The binder, an antibody Fv, covered a surface of the reactive intermediate deaminase TdcF made mostly of loops, with a helix at its edge. Charged side chains lay there among alanines, prolines and exposed backbone.

Target sequence: MSDSQVIRTDAAPAPAHTFSQGIRKGGMLQVSGQGPMDPETNKYIGEGDVRAQTRRTLENVKAILAAGGAGVEDVLMFRVYLTKREDFAAMNEVYGEFIAENVKSDQLPCRTTVFVDLPHEVMLVEIDALAVVG

Starting binder: VH: EVQLVQSGAEVKKPGASVKVSCKASGYNLTSFRLHWVRQAPGQGLEWIGYILLAKGKITYRRKFQGRVTMTADTSTSTVYMELSSLRSEDTAVYYCARLVRGGGPGERDYWGQGTLVTVSS VL: DVQVTQSPSSLSASVGDRVTITCRSSQSVEYPDGAQLLSWYLHKPGKAPQLLIYEASIRASGVPDRFSGSGSGTDFTLTISSLQPEDFATYYCQQGFSRIWTFGQGTKVEIK

Co-folded model of the target and the binder:
């Protein structure tokens, strides 16, 4: 069965009406780019604090993975989008901690990191993920 | 298909407690808020609170804080709401529901059939 | 807490009438990306409430085109373009923006 499945959870921020939190199709699970929003308060957190923002963002990605039947260890590729070059080291420390917590093997996911503008001034980081299950 | 099935009607005396169950099927209970809403005779809808198991989060309306407890049994996909120190004003139909906050087009809510709780002396 | 207040509390109307109900929230219910976290429900005695509109303006699955919602921030409107016999009910607005969710006090739409 190769049917497409929309992934939806209240444990991550609600998507806008123009996109899904995630899509599972044929063993692939694409998680839409997440920001540092708290899904309970609907507010971005950690203004000026890329460490707090990276942690919140990765937890949002993890929640969508879980809703789609995947774990962080199933991720093939993380894409990290930063707004400031000076934030790379701090983001990378938190990312490393998150990977150590969630990936038990030494088979680490791929990653791309780029510097871009993001849709809201408070956002220092956005992260998406592609997982393969099965 | 998503279904929410509640336990049957209850008659209680003032000062007692009531525990209403809501069994969820057709979706992963842990991924969505499950809300409780009541309506007393002649009154409007009143939100009580929700449980979100994936985050271990329970939120109650302040009015019910201290009298309401929500628990879940994930092995049976069932949420429970217990309301203690019952008064005649607690006579109502109690609903469990999976409500929409936002999302893509084509969303819908899901409600249990309701449980009448009657508190009479 | 975010309070929502409806107007009117009740109204009488005939089949075919255009009906407008308003809802005002005590704080903005706008999500940072612009979505308005305000819903409208229909409720008849003996039945569970039925979602009509979410995100202020999006019709829930299976809801007829005669129902429409509009508004942003703190001021919202539900419109029924041509009232049908099955539309005589109580209508509620509801905010799900904050951790504490709230319903309006209701608007009863009665046959004239």

The structures and outcomes described here came from computation, so they are plausible estimates and not experimental measurements. Residues are numbered sequentially along each chain, not by an antibody convention.

At the start, the heavy-chain loops gathered around target Arg8 to Ala11 and reached Pro39 and Glu40, while the light-chain loops lay around target His17, Met37 and Asn42. Each design was compared with the parent sequence, meaning the best one up to that point.

The first design combined heavy-chain R101A with light-chain S98K and underperformed badly in silico. In CDR-H3, Arg101 had hydrogen-bonded to the backbone of target Pro39, which an alanine side chain cannot do, while light-chain Ser98 had only grazed target Glu40. The variant could not be placed reliably on the target, so its contacts were unknown, and neither swap could be blamed alone.

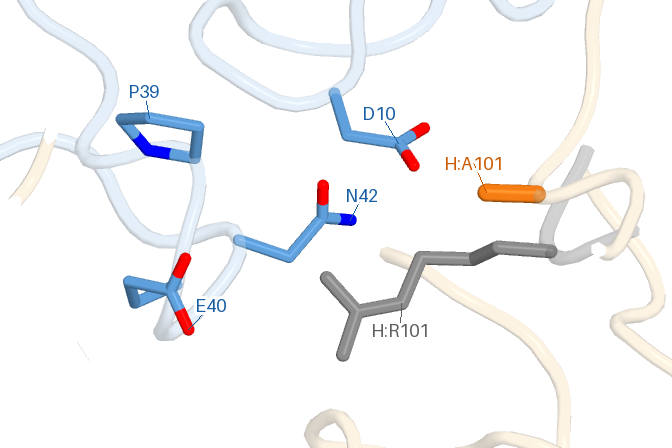
Heavy-chain R101A near target Asp10, Pro39, Glu40 and Asn42, with the old side chain gray, the new one orange and the target's residues blue. In every panel, a dashed line is a polar contact in that particular model; the description keeps to bonds found in a majority of the models.

Heavy-chain S31E was predicted to boost binding greatly. The serine, in CDR-H1, had held target Thr9 and Asp10 through its backbone alone. Glutamate kept those hydrogen bonds, added a side-chain bond to Thr9, and rested against Thr9 and the target's helical Ala67. Heavy-chain Arg101 also gained a bond to the backbone of target Glu40. The longer side chain probably helped by reaching surface that serine could not. This design became the parent sequence.

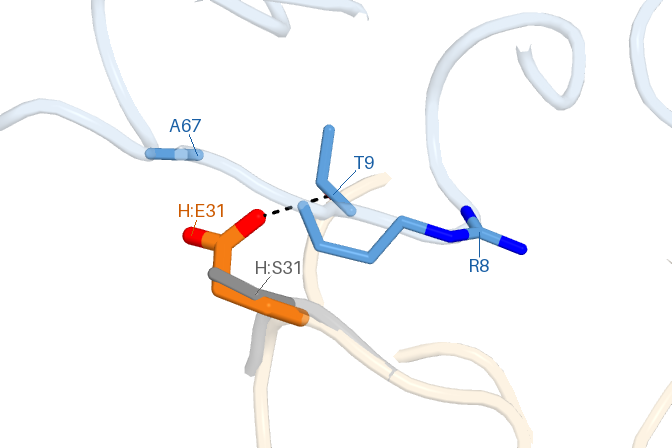
Heavy-chain S31E beside target Arg8, Thr9 and Ala67.

Pairing heavy-chain K55L and E107D gave a better predicted binder. In CDR-H2, Lys55 had leaned on target Ala11 with its positive charge close to target Arg56. Leucine preserved the nonpolar contact without that charge. In CDR-H3, the shorter Asp107 retained the salt bridge to target Arg8, and elsewhere heavy-chain Phe32 gained contact with target Thr9. Relief of repulsion was a plausible cause, although the swaps were not separated. Both were carried forward.

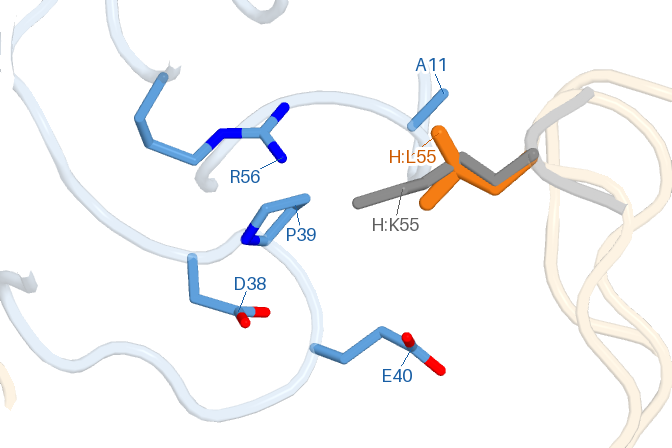
Heavy-chain K55L with target Ala11, Glu40 and Arg56.

Light-chain L37F left predicted binding about the same. Leucine at this CDR-L1 position had skimmed target Asn42, whereas the larger ring lay against both Asn42 and Ala14. The added contact brought no clear benefit, and the parent sequence stayed.

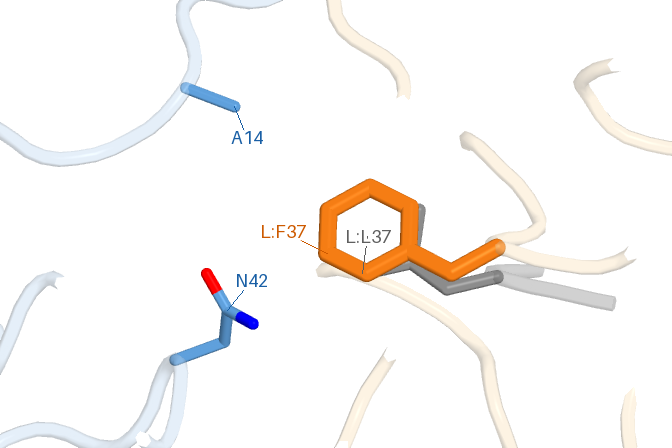
Light-chain L37F beside target Ala14 and Asn42.

Together, heavy-chain L52F and P105Y were predicted to diminish binding sharply. Phe52 extended the leucine's contact with target Asp10 to Ala11. Tyr105 settled against target Arg8, Ala14 and Pro15, where proline had only brushed Arg8 and His17. Meanwhile, heavy-chain Arg33 lost its packing against target Asp10 and gained a salt bridge to Glu40. The bulky rings may have disturbed the fit around Asp10, and neither was kept.

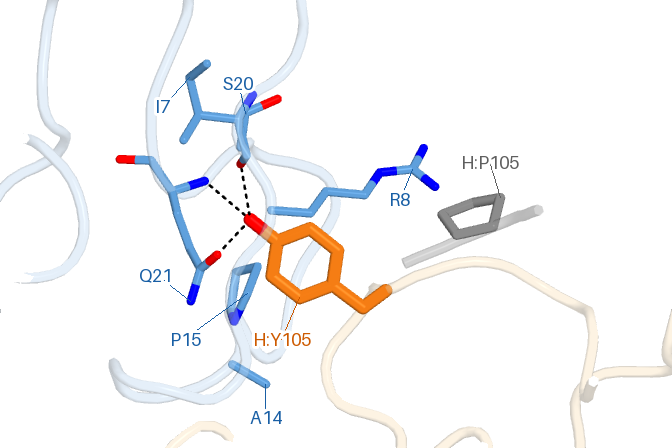
Heavy-chain P105Y near target Arg8, Ala14 and Pro15, with the old binder laid onto the new pose.

The heavy-chain G104S design matched the parent sequence in silico. This CDR-H3 glycine had made glancing contact with target His17, and serine lay against target Arg8 instead. A small side chain was evidently tolerated, but the swap was not adopted.

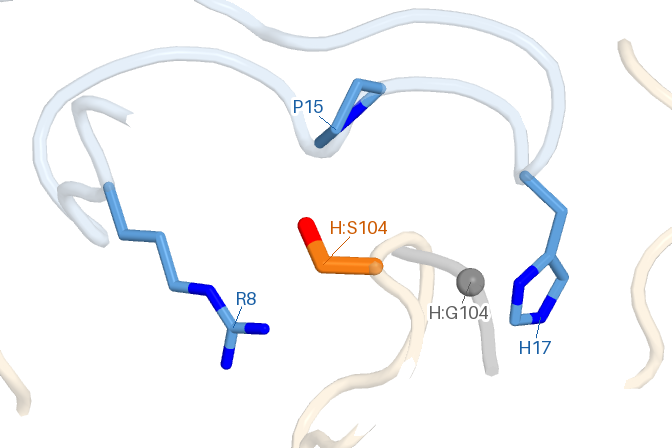
Heavy-chain G104S with target Arg8, Pro15 and His17.

Next door, heavy-chain G103I made little difference to predicted binding. Isoleucine rested on target Pro15, where glycine had been at the fringe of Arg8, Pro15 and Ala16. Although a branched hydrocarbon suits a proline ring, the contact conferred no advantage, and glycine remained.

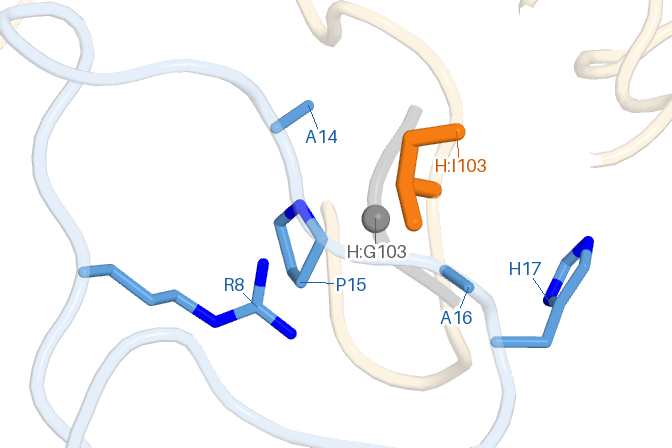
Heavy-chain G103I near target Arg8, Pro15 and Ala16.

A design carrying heavy-chain F32L with light-chain P32G and G96D was a poorer predicted binder. Heavy-chain Phe32 had spanned target Arg8, Thr9 and Asp10, but leucine no longer reached Asp10. Light-chain Pro32 had nestled against target Met37, Tyr44 and His120, while glycine merely grazed Ala16 and His120. Light-chain position 96 stayed marginal to target Asn42. Lost packing in either chain could have explained the decline, and all three swaps were dropped.

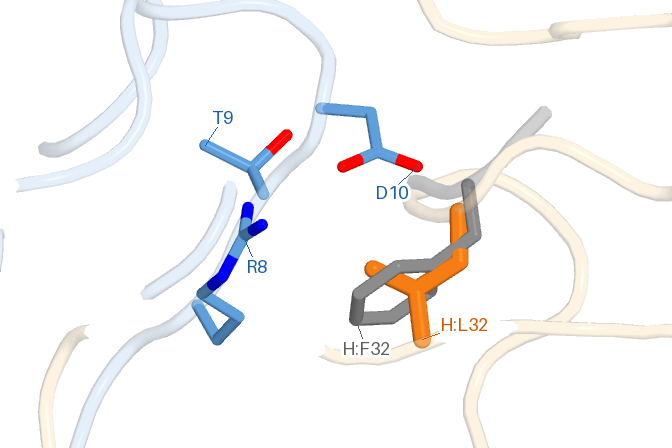
Heavy-chain F32L beside target Arg8, Thr9 and Asp10.

With light-chain Y31N, A35I and L37F, all in CDR-L1, the binder outperformed the parent sequence in silico. Tyr31 had hydrogen-bonded to the backbone of target Ala14 and pressed against Ala14, Met37 and Asn42. Asparagine kept only faint contact with the latter two. Light-chain Phe37 now lay against target Ala14 and Asn42, and Ile35 just reached the target's Ala14 to Ala16, where alanine had made no lasting contact. Light-chain Asp33 traded packing against target Ala16 for a hydrogen bond to His120.

Because L37F alone had been neutral, the gain appeared to need at least one of its companions. Perhaps the phenylalanine became useful once the tyrosine vacated the same patch. All three swaps entered the parent sequence.

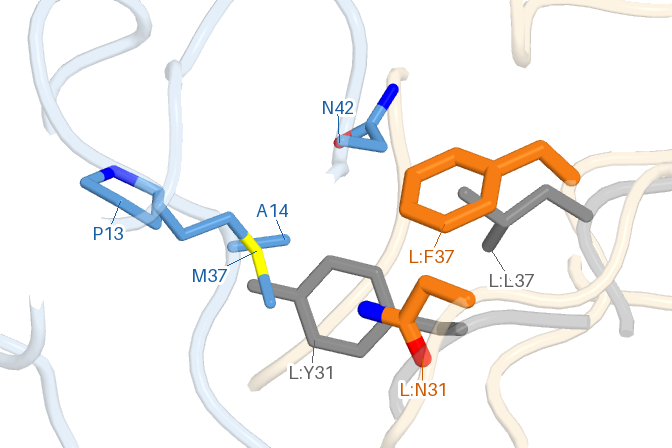
Light-chain Y31N and L37F with target Pro13, Ala14, Met37 and Asn42.

Heavy-chain F32M underperformed in silico. Methionine touched target Arg8, Thr9 and Asp10 just as phenylalanine had, so its own contacts did not explain the loss. Heavy-chain Arg101, however, gave up its salt bridge to target Asp10 and its bonds to the backbone of Thr9 and Ala12, turning to Pro39 and Glu40. The rigid ring may have organized this region better than a flexible chain, and it was retained.

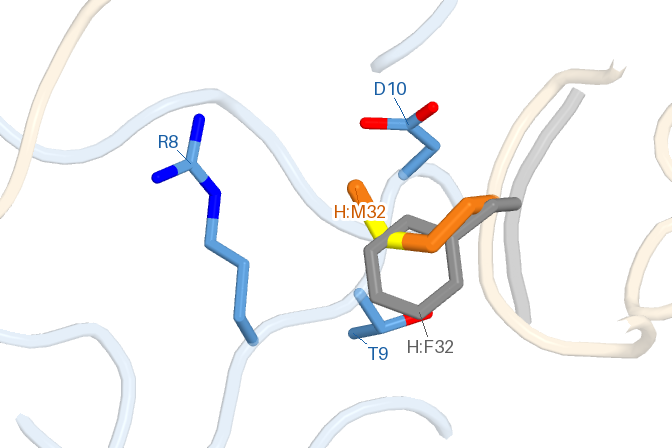
Heavy-chain F32M against target Arg8, Thr9 and Asp10.

Predicted binding was essentially unchanged by light-chain I35L. Leucine fitted against target Ala14, Ala16 and His17, a loop that isoleucine had only skimmed. Closer nonpolar contact here earned nothing, so the parent sequence kept isoleucine.

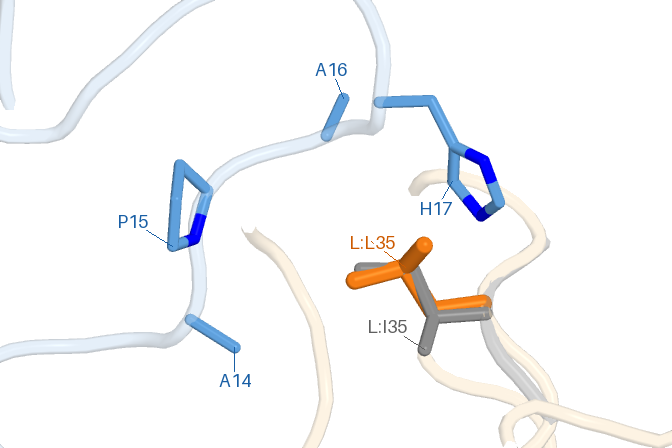
Light-chain I35L along target Ala14, Pro15, Ala16 and His17.

Heavy-chain R33P was predicted to diminish binding. This CDR-H1 arginine had engaged target Asp10 through a backbone hydrogen bond, packing and a salt bridge, and had also bonded to the backbone of target Pro39. Proline, which has neither a charge nor a backbone amide hydrogen, kept only the packing. Heavy-chain Leu52 also lost its contact with Asp10, and Arg101 its salt bridge. The swap seemed to loosen the whole arrangement around that target aspartate, and it was discarded.

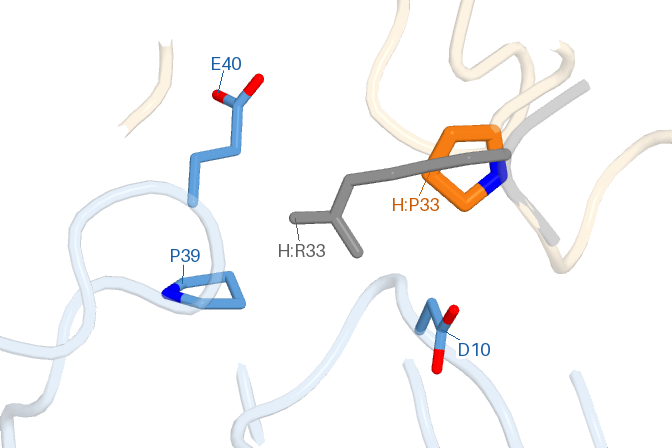
Heavy-chain R33P with target Asp10, Pro39 and Glu40.

Combining heavy-chain T30K with light-chain S98G and W101Y produced a comparable predicted binder. Neither heavy-chain position 30 nor light-chain position 101 made lasting contact before or after. Light-chain Gly98 brushed target Glu40, as serine had, and also Thr41. Elsewhere, heavy-chain Arg33 lost its salt bridge to target Asp10 while light-chain Asn31 gained a hydrogen bond to target Asn42, and such shifts may have offset each other. The parent sequence stood.

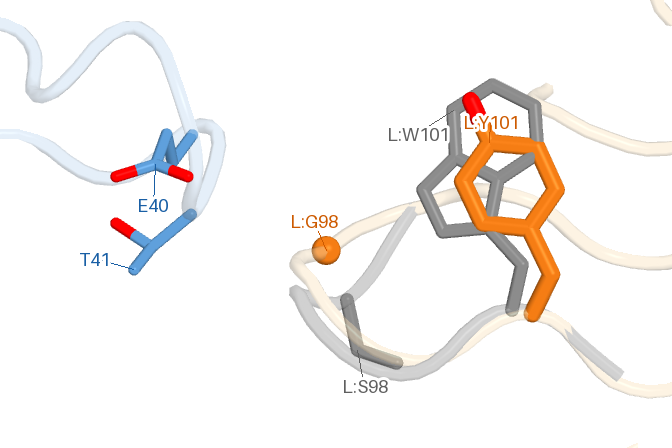
Light-chain S98G and W101Y with target Glu40 and Thr41.

Heavy-chain L52W and D107E, joined by light-chain G96V, made a far poorer predicted binder. Where leucine had touched only target Asp10, tryptophan hydrogen-bonded to it and spread over Ala11, Pro39 and Glu40. Heavy-chain Glu107 added a salt bridge to the existing contact with target Arg8, and light-chain Val96 remained peripheral to target Asn42. However, heavy-chain Glu31 lost its side-chain bond to target Thr9 and its packing against Thr9 and Ala67.

The design was set aside. Both designs with an aromatic residue at heavy-chain position 52 had fared badly, suggesting that bulk there displaced neighboring contacts, though neither tested that swap alone.

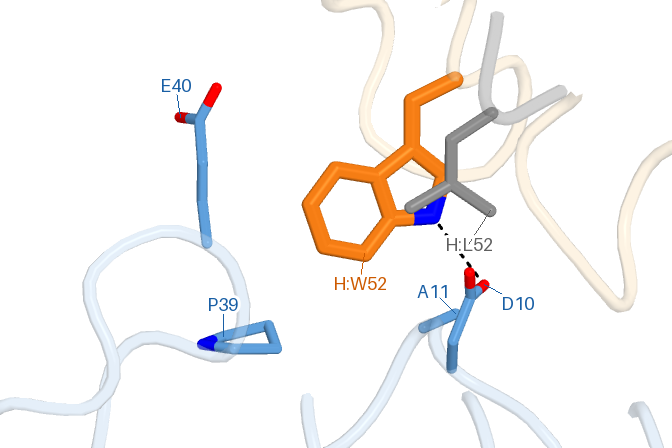
Heavy-chain L52W beside target Asp10, Ala11, Pro39 and Glu40.

Heavy-chain G104S with light-chain S98G performed on a par with the parent sequence in silico. Heavy-chain Ser104 exchanged the glycine's backbone hydrogen bond to target Pro15 for contact with Arg8, while its neighbor Gly103 gained a backbone bond to target His17, possibly in compensation. Light-chain Gly98 again stayed at the edge of target Glu40 and Thr41. Neither swap was carried forward.

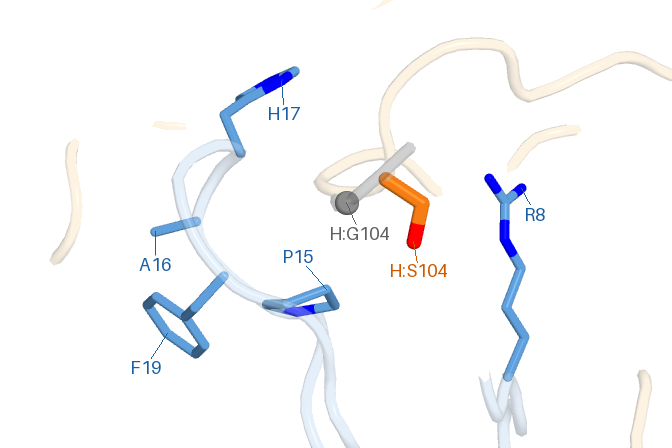
Heavy-chain G104S near target Arg8, Pro15 and His17.

Light-chain D33Q was predicted neither to boost nor to diminish binding. Glutamine lost the aspartate's hydrogen bond to target His120 and lightly touched Ala14, Pro15, Ala16 and Phe19. That bond therefore seemed dispensable, though the parent sequence was left as it was.

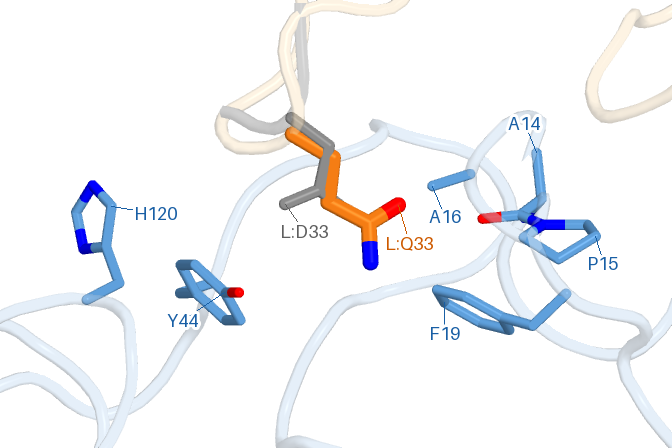
Light-chain D33Q with target Ala14, Pro15, Ala16, Phe19 and His120.

The best design overall carried heavy-chain S31E, K55L and E107D with light-chain Y31N, A35I and L37F. It far outperformed the starting binder in silico, and its interface was modelled with confidence.

Final binder: VH: EVQLVQSGAEVKKPGASVKVSCKASGYNLTEFRLHWVRQAPGQGLEWIGYILLALGKITYRRKFQGRVTMTADTSTSTVYMELSSLRSEDTAVYYCARLVRGGGPGDRDYWGQGTLVTVSS VL: DVQVTQSPSSLSASVGDRVTITCRSSQSVENPDGIQFLSWYLHKPGKAPQLLIYEASIRASGVPDRFSGSGSGTDFTLTISSLQPEDFATYYCQQGFSRIWTFGQGTKVEIK

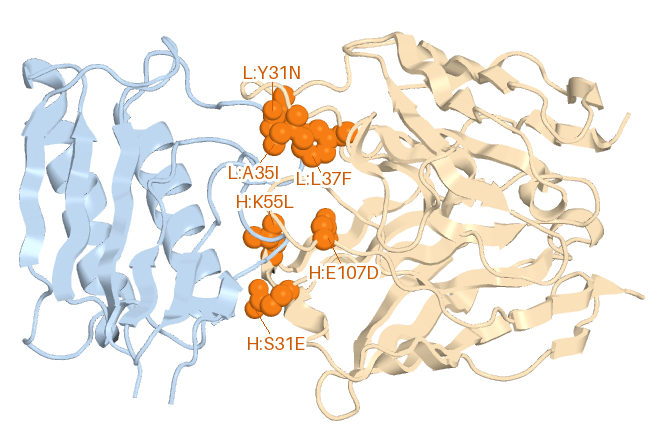
The whole final complex, with the target pale blue, the binder pale orange and the side chains that differ from the start shown as orange spheres.

Above all, the predictions favored a close fit around target Arg8, Thr9 and Asp10. On the heavy-chain side, this meant a glutamate at position 31 reaching target Thr9 and Ala67, an aromatic ring at 32, and arginines at 33 and 101 pairing with target Asp10 and nearby backbone. Evidence from combined swaps also favored a modest aliphatic residue at heavy-chain 52 and an uncharged one at 55, near target Arg56. On the light-chain side, again from combined swaps, the preferred arrangement had Pro32 against target Met37 and Tyr44, and Phe37 against target Ala14 and Asn42 in company with Asn31 and Ile35.

The predictions disfavored designs that removed either of those heavy-chain arginines, replaced the ring at heavy-chain 32, or put an aromatic residue at heavy-chain 52. Extra packing along target Ala14 to His17 was by itself neutral, and a larger contact area did not make up for disturbing the hold on target Thr9 and Asp10.